The target is a DUF6285 domain-containing protein from Gammaproteobacteria.

Target sequence: MYSAPPHAQEMISALSRFIRNDVIPQLQPYQQFQSKVAINLLEILRREFHSRGEISERQRQRLQRILDSEVDDLAQLNSQLLDKLRGGDVTCTDMLVKRHIQQSLEENLSISNPRWLEPY

Starting minibinder sequence: MKDKLEEYLELLFNWDEFLKQLLEAIEKDGSSKAADDEIVIFLESIENGRVDFGTAKRILEKIEEKEKKRK

Predicted complex (target, then binder):
């Protein structure tokens, strides 16, 4: 396994800081706006690379519990839950299913828009 | 020339709005029937580890259409 630094999230963080601190101050207003959009996209990717492994493991564990399954493949687990929801065998009134959906939505938002998840 | 970065940000915004509305629907009163189809769509969208921004936009447009019909 290749594990030598820099990792993807570290490289993305360095690019974001360079654009924010060294490039943006030299740009005209419209280019500053475009560069801030680019930084936002880079930060989404940084959070994905940083957090996806932990998020996937939590999702796997919740699905294994819901499905009473020893399957390790997250895609297979998701497909099994989908089949049960489509067939009516489970619904989101099942507390474990409901909490899994809530947590999955929060996990996706934590990558794409974490500010929305902040408390009041 | 259309700015690709702005296009991608709009698609992400639509996806985020779908996620926010679905989360609120699930938290409100636990009304699962109104959210069941959207839950399936959400799970289908993340099943392959891919972000499908066009699907999120179409879903949000359909939700808005449903709200207009209820009014």
């Amino acid at each position: 396994m290749y594990s030598a630094p820099p990792h993807a999230q570290e490289m993305i963080s360095a690019l974001s800081r360079f654009i924010r601190n060294d490039v943006i101050p030299q740009l005209q207003p419209y280019q500053q706006f475009q560069s801030k959009v680019a930084i936002n996209l880079l930060e989404i990717l940084r959070r994905e690379f940083h957090s996806r492994g932990e998020i996937s493991e939590r999702q796997r564990q919740r699905l294994q519990r819901i499905l009473d399954s020893e399957v390790d493949d997250l895609a297979q687990l998701n497909s099994q839950l989908l089949d049960k929801l489509r067939g009516g065998d489970v619904t989101c009134t099942d507390m474990l299913v409901k909490r899994h959906i809530q947590q999955s939505l929060e996990e996706n938002l934590s990558i794409s828009n974490p500010r929305w998840l902040e408390p009041y | 020339m259309k700015d690709k970065l702005e296009e991608y940000l709009e698609l992400l915004f639509n996806w985020d709005e779908f996620l926010k509305q679905l989360l609120e629907a699930i938290e409100k009163d636990g009304s699962s029937k109104a959210a069941d189809d959207e839950i399936v769509i959400f799970l289908e969208s993340i099943e392959n580890g891919r972000v499908d921004f066009g699907t999120a936009k179409r879903i949000l447009e359909k939700i808005e259409e449903k709200e207009k019909k209820r009014k």

All structures and binding outcomes described here are computed predictions, and none has been measured experimentally.

Round 1 introduces the binder mutations L5E and E47D. With this pair, predicted binding comes out far weaker than for the starting design. Originally, L5 in the binder's first helix rests against target A38, and E47 in its second helix against target S79. The variant cannot be placed reliably on the target. A charge at the nonpolar L5 contact may be costly, but the two effects are not separated.

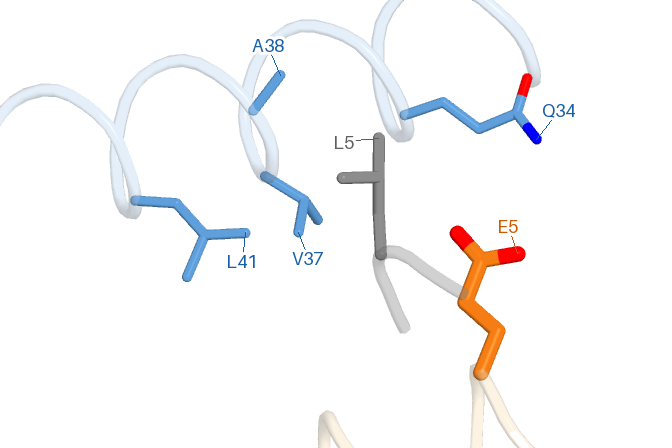
L5E overlaid on the earlier pose near target Q34, V37, A38 and L41, with the old side chain gray, the new one orange and target residues blue. In every panel, a dashed line is a polar contact in that particular model; the text follows the consensus of the predictions, so the two can differ.

In round 2, for the F42I variant, binding to the target is predicted to deteriorate. The ring of binder F42 lies against target S104, L105 and N108. Isoleucine is also hydrophobic, but smaller and differently shaped, so it may not cover the same surface. Its actual contacts remain uncertain.

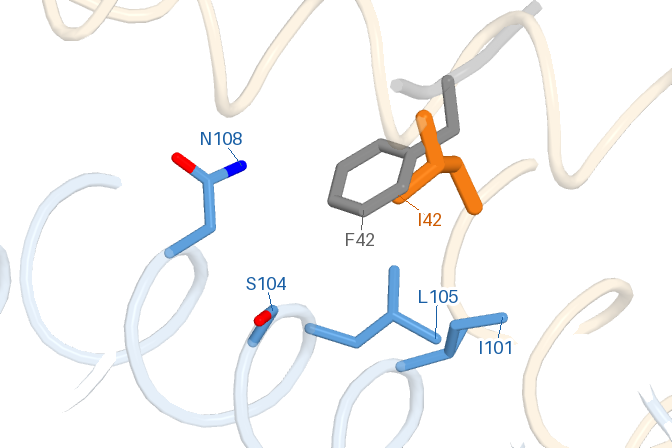
F42I beside target I101, S104, L105 and N108.

Round 3 evaluates L23K and I26Q for their effect on binding, and the prediction is strongly unfavorable. Binder L23 contacts target Q102, L105, E106 and W116, while I26, a helical turn away, contacts target K98, I101 and Q102. No dependable bound arrangement emerges, plausibly because both mutations put polar groups on a nonpolar face of the helix.

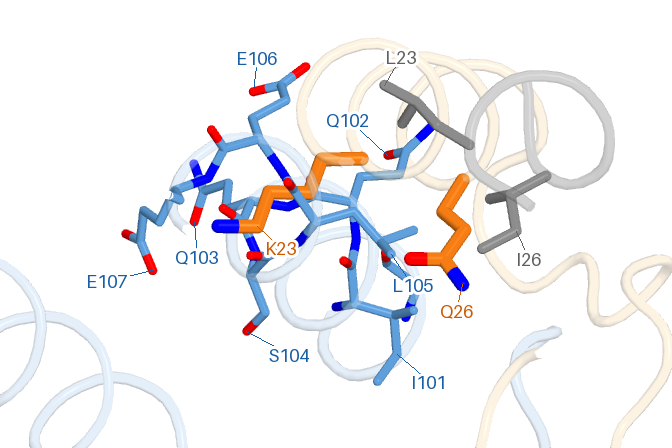
L23K and I26Q overlaid on the earlier pose near target K98, I101, Q102, L105 and E106.

In round 4, relative to the starting design, S32Y and I39R make a far poorer predicted binder. The binder's loop residue S32 has no consistent target contact, whereas I39 sits against target C92 and I101. A long, charged arginine seems ill suited to that nonpolar spot, although the variant's placement is unresolved and the tyrosine may contribute.

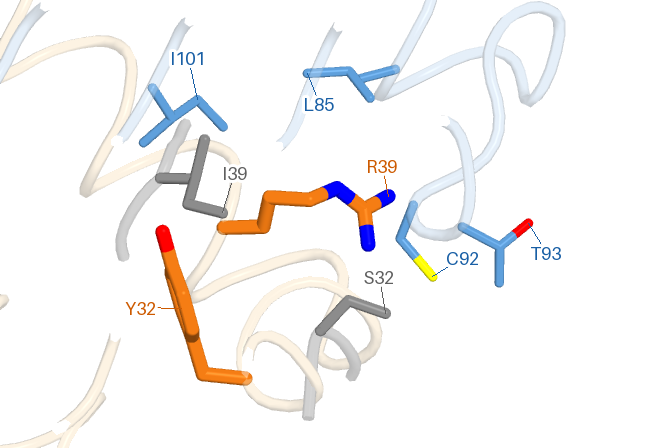
S32Y and I39R with target L85, C92, T93 and I101.

With L5A in round 5, modelled binding comes out weaker than for the starting design, still the best design so far. Alanine removes most of the side chain that meets target A38, and the complex becomes uncertain. Since alanine is uncharged and suits helices, the result suggests that nonpolar bulk matters here.

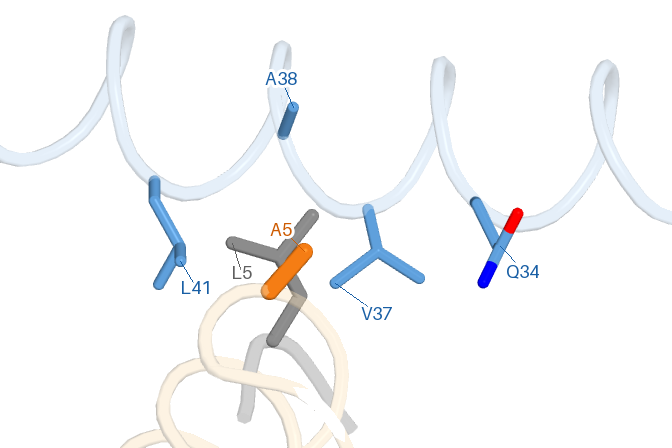
L5A overlaid on the earlier pose near target Q34, V37, A38 and L41.

For the D16S and I26L variant of round 6, predicted binding improves, and both mutations are carried forward. Binder S16 keeps the aspartate's hydrogen bond to target S112, without its charge or its contact with target L109. Binder L26 still meets target I101 and Q102, adds C92, and engages K98 through a backbone hydrogen bond.

Elsewhere, binder L9 gains target N40 and L41, and binder E6 exchanges a hydrogen bond to target Y30 for packing against V37. Binder K20 and L23 lose target L109 and W116, respectively. The first helix may be settling into a better fit, but neither mutation can be credited alone.

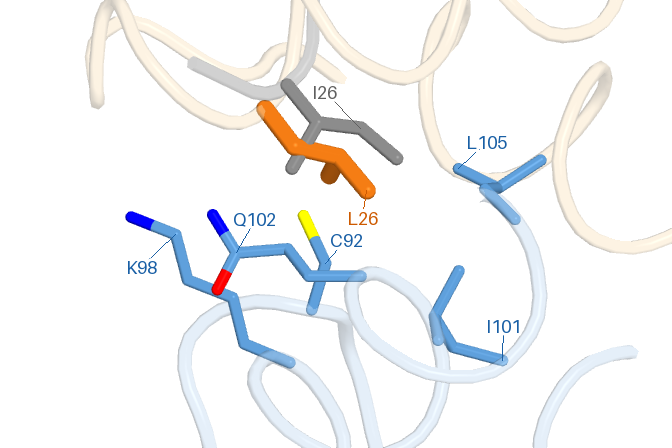
I26L among target C92, K98, I101, Q102 and L105.

Round 7 assesses E17D with I39R, and the computed effect on binding is strongly unfavorable. Binder E17 only grazes target W116, while I39 still lies against target C92 and I101. As in round 4, no reliable complex forms in the prediction, which points to the shared arginine as the likely cause.

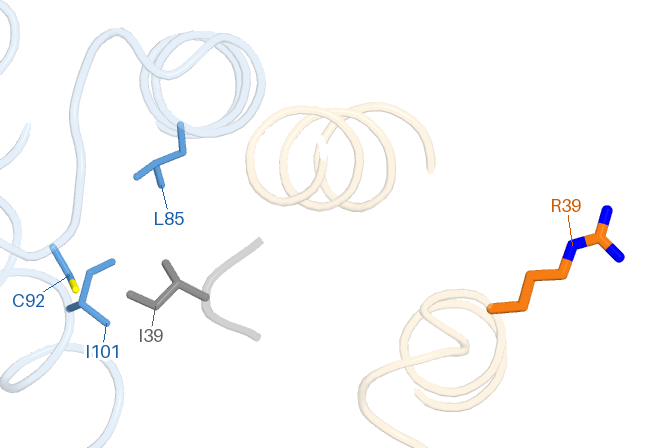
I39R overlaid on the earlier pose near target L85, C92 and I101.

Round 8 tests L23K alone, which makes a poorer predicted binder than the best design so far. The leucine contacts target Q102, L105 and E106; lysine keeps the latter two and makes no salt bridge with E106. Binder F13 gains contact with target W116, but this apparently does not compensate for the leucine's packing.

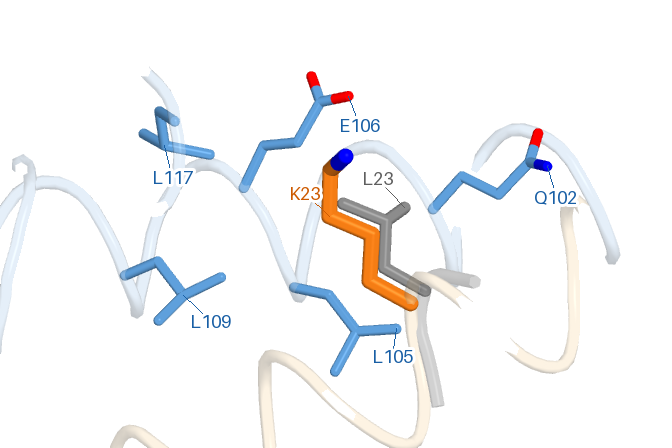
L23K beside target Q102, L105, E106 and L109.

With V40E and V51K in round 9, computed binding comes out much weaker than for the best design so far. Binder V40 sits against target L82 and R86, and V51, in a loop, has no lasting target contact. The variant has no well-defined position. Glutamate might pair with the target arginine, but placing its charge beside the leucine plausibly costs more; V51K could also play a part.

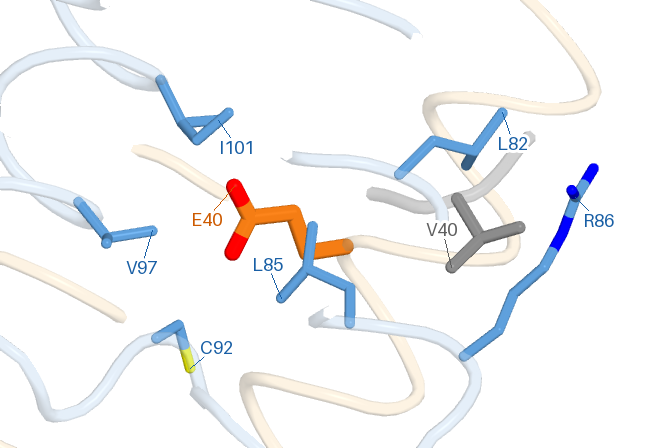
V40E overlaid on the earlier pose near target L82, L85 and R86.

For the L19M variant of round 10, binding is expected to improve, and the mutation is retained. Methionine touches the same target residues as leucine, namely L105, N108 and L109, so the contacts alone do not explain the gain. Its longer, more flexible side chain may fit this largely nonpolar patch more comfortably.

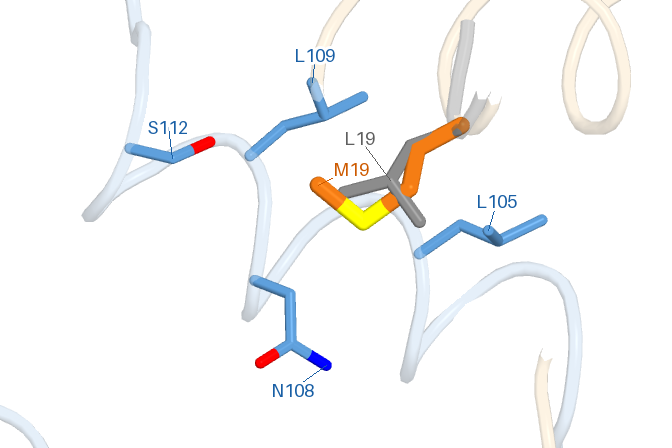
L19M with target L105, N108, L109 and S112.

Round 11 evaluates S31T and F42Q, and the predicted effect on binding is highly unfavorable. Binder S31 only brushes target C92 from a loop, whereas F42 presses against target S104 and L105. The new contacts cannot be assigned. Together with round 2, the result suggests that neither a polar nor a smaller aliphatic side chain readily replaces the ring.

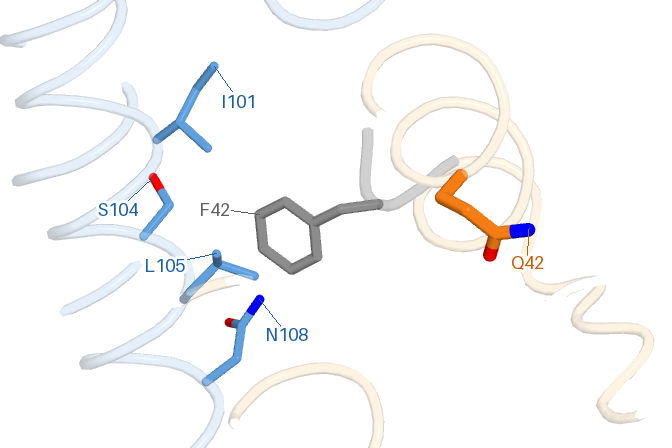
F42Q beside target I101, S104, L105 and N108.

In round 12, L5G and L22V make a much poorer modelled binder than the best design so far. Binder L5 covers target A38 and L41, and binder L22 meets target L105. Both mutations remove nonpolar surface, and glycine also tends to destabilize helices. Either could explain why the variant finds no convincing placement.

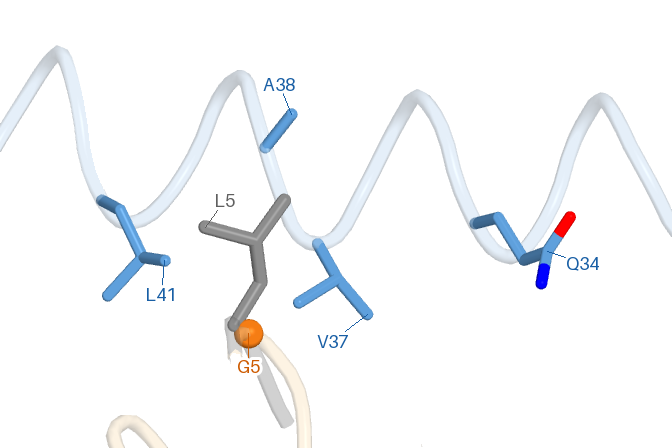
L5G near target Q34, V37, A38 and L41.

With L43V and E47S in round 13, predicted binding comes out about equal to the best design so far, and neither is kept. Binder V43 retains target L81 and L82 and trades I101 for L85. Binder S47 meets target N78, where glutamate only skimmed L82. Binder V40 and E44 lose packing against target L82 and R86, respectively, so gains and losses may cancel.

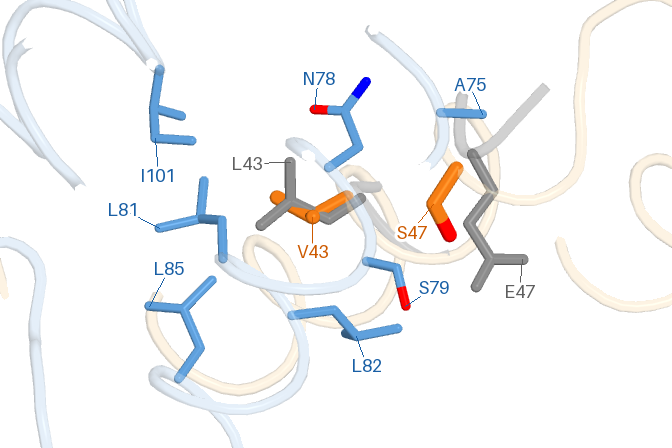
L43V and E47S with target N78, L81, L82, L85 and I101.

For the K20L and E47Y variant of round 14, computed binding deteriorates sharply. Binder L20 stays against target W116 and adds L109, but cannot make lysine's hydrogen bond to the W116 backbone. Binder Y47 contacts target N78 and L82 and hydrogen-bonds to S104, while binder S16 gains target N113. However, binder I39, V40 and F42 lose target I101, L82 and S104, respectively. The bulky tyrosine may displace the second helix, the lost hydrogen bond may matter, or both.

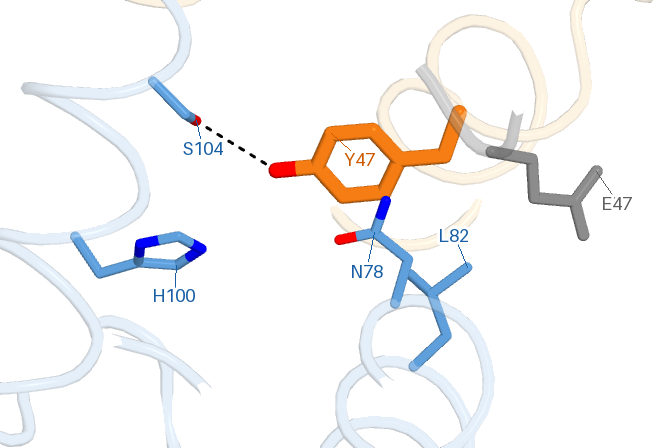
E47Y among target N78, L82, H100 and S104.

Round 15 assesses D3T and E47I for their effect on binding, and the prediction is favorable; both are carried forward. Binder T3 preserves the aspartate's hydrogen bond and packing with target Q34, which binder E6 now engages in both ways too. Binder I47 lies against target N78, S79 and L82, where glutamate made only marginal contact, although binder L43 loses target I101. A compact hydrophobic residue plausibly suits the surface around target L82, but the gain could come from either site.

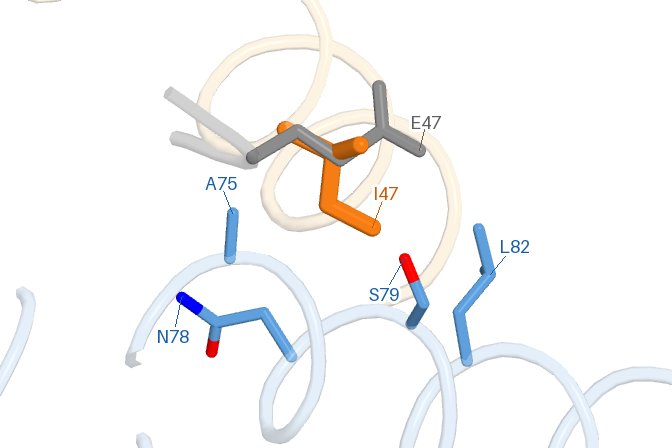
E47I beside target A75, N78, S79 and L82.

In round 16, relative to the best design so far, L22F and S31R make a far poorer predicted binder. Binder L22 rests on target L105, and S31 lightly touches target C92 and T93. The variant's bound geometry is unclear. Phenylalanine may crowd a space that fits leucine, or arginine may be poorly accommodated in the loop.

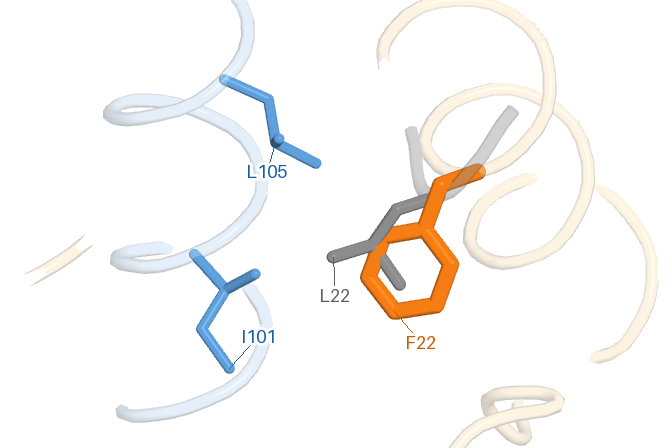
L22F with target I101 and L105.

With S31L and I39V in round 17, modelled binding comes out weaker than for the best design so far. Binder L31 makes fuller contact than serine with target C92 and T93 and reaches K98, while V39 keeps the isoleucine's contact with target I101. These contacts do not account for the decline, although valine may fill its site less completely.

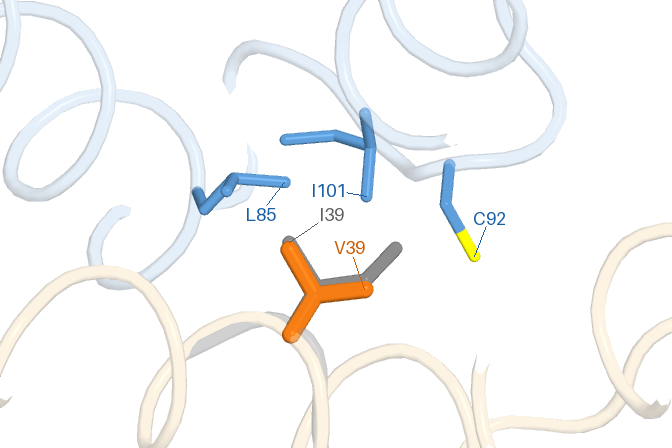
I39V near target L85, C92 and I101.

For the D36E and I46L variant of round 18, predicted binding is essentially unchanged, and the pair is not adopted. Binder D36 contacts target T91 and hydrogen-bonds to the C92 backbone; the longer glutamate loses both and only grazes target L85. Binder L46 meets target N78 more fully than isoleucine does. Binder S32 and I39 gain target C92 and binder L43 regains target I101, while binder E44 loses target L82. The changes may offset one another.

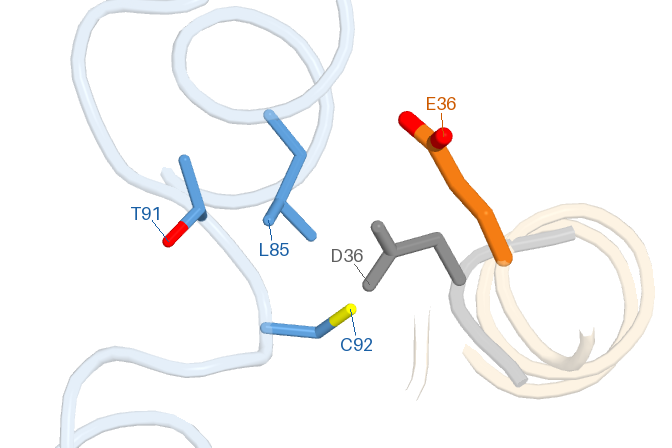
D36E beside target L85, T91 and C92.

The best design overall is that of round 15, which carries D3T, D16S, L19M, I26L and E47I. It is predicted to bind far better than the starting design, with a confidently modelled interface.

Final sequence: MKTKLEEYLELLFNWSEFMKQLLEALEKDGSSKAADDEIVIFLESIINGRVDFGTAKRILEKIEEKEKKRK

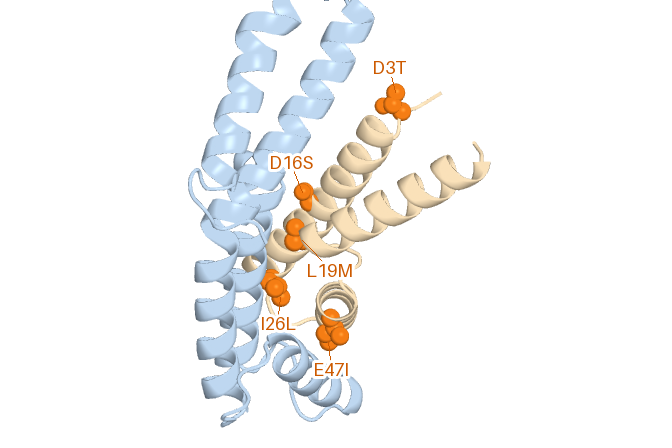
The final complex, with the target pale blue, the binder pale orange and side chains that differ from the start as orange spheres.

Against this target, the predictions favor a largely hydrophobic face spread over two binder helices. Binder L5, Y8, L9 and L12 cover the target stretch from V37 to I44, with leucine preferred to alanine at position 5. Binder M19, L22, L23, L26, I39 and F42 surround target I101, L105 and L109. Single mutations support methionine at 19, leucine at 23 and phenylalanine at 42. Binder V40, L43 and I47 supply medium-sized aliphatic side chains around target L82.

The favored design also retains polar links: binder T3 and E6 to target Q34, binder S16 to target S112, binder K20 and D36 to the backbones of target W116 and C92, and a salt bridge from binder E44 to target R86. The predictions argue against charge at binder positions 5, 23, 39 and 40, smaller side chains at 5 and 42, and aromatic bulk at 22 and 47, although much of this rests on paired mutations. They favor a close fit that preserves the existing packing, since added contacts alone do not ensure stronger predicted binding.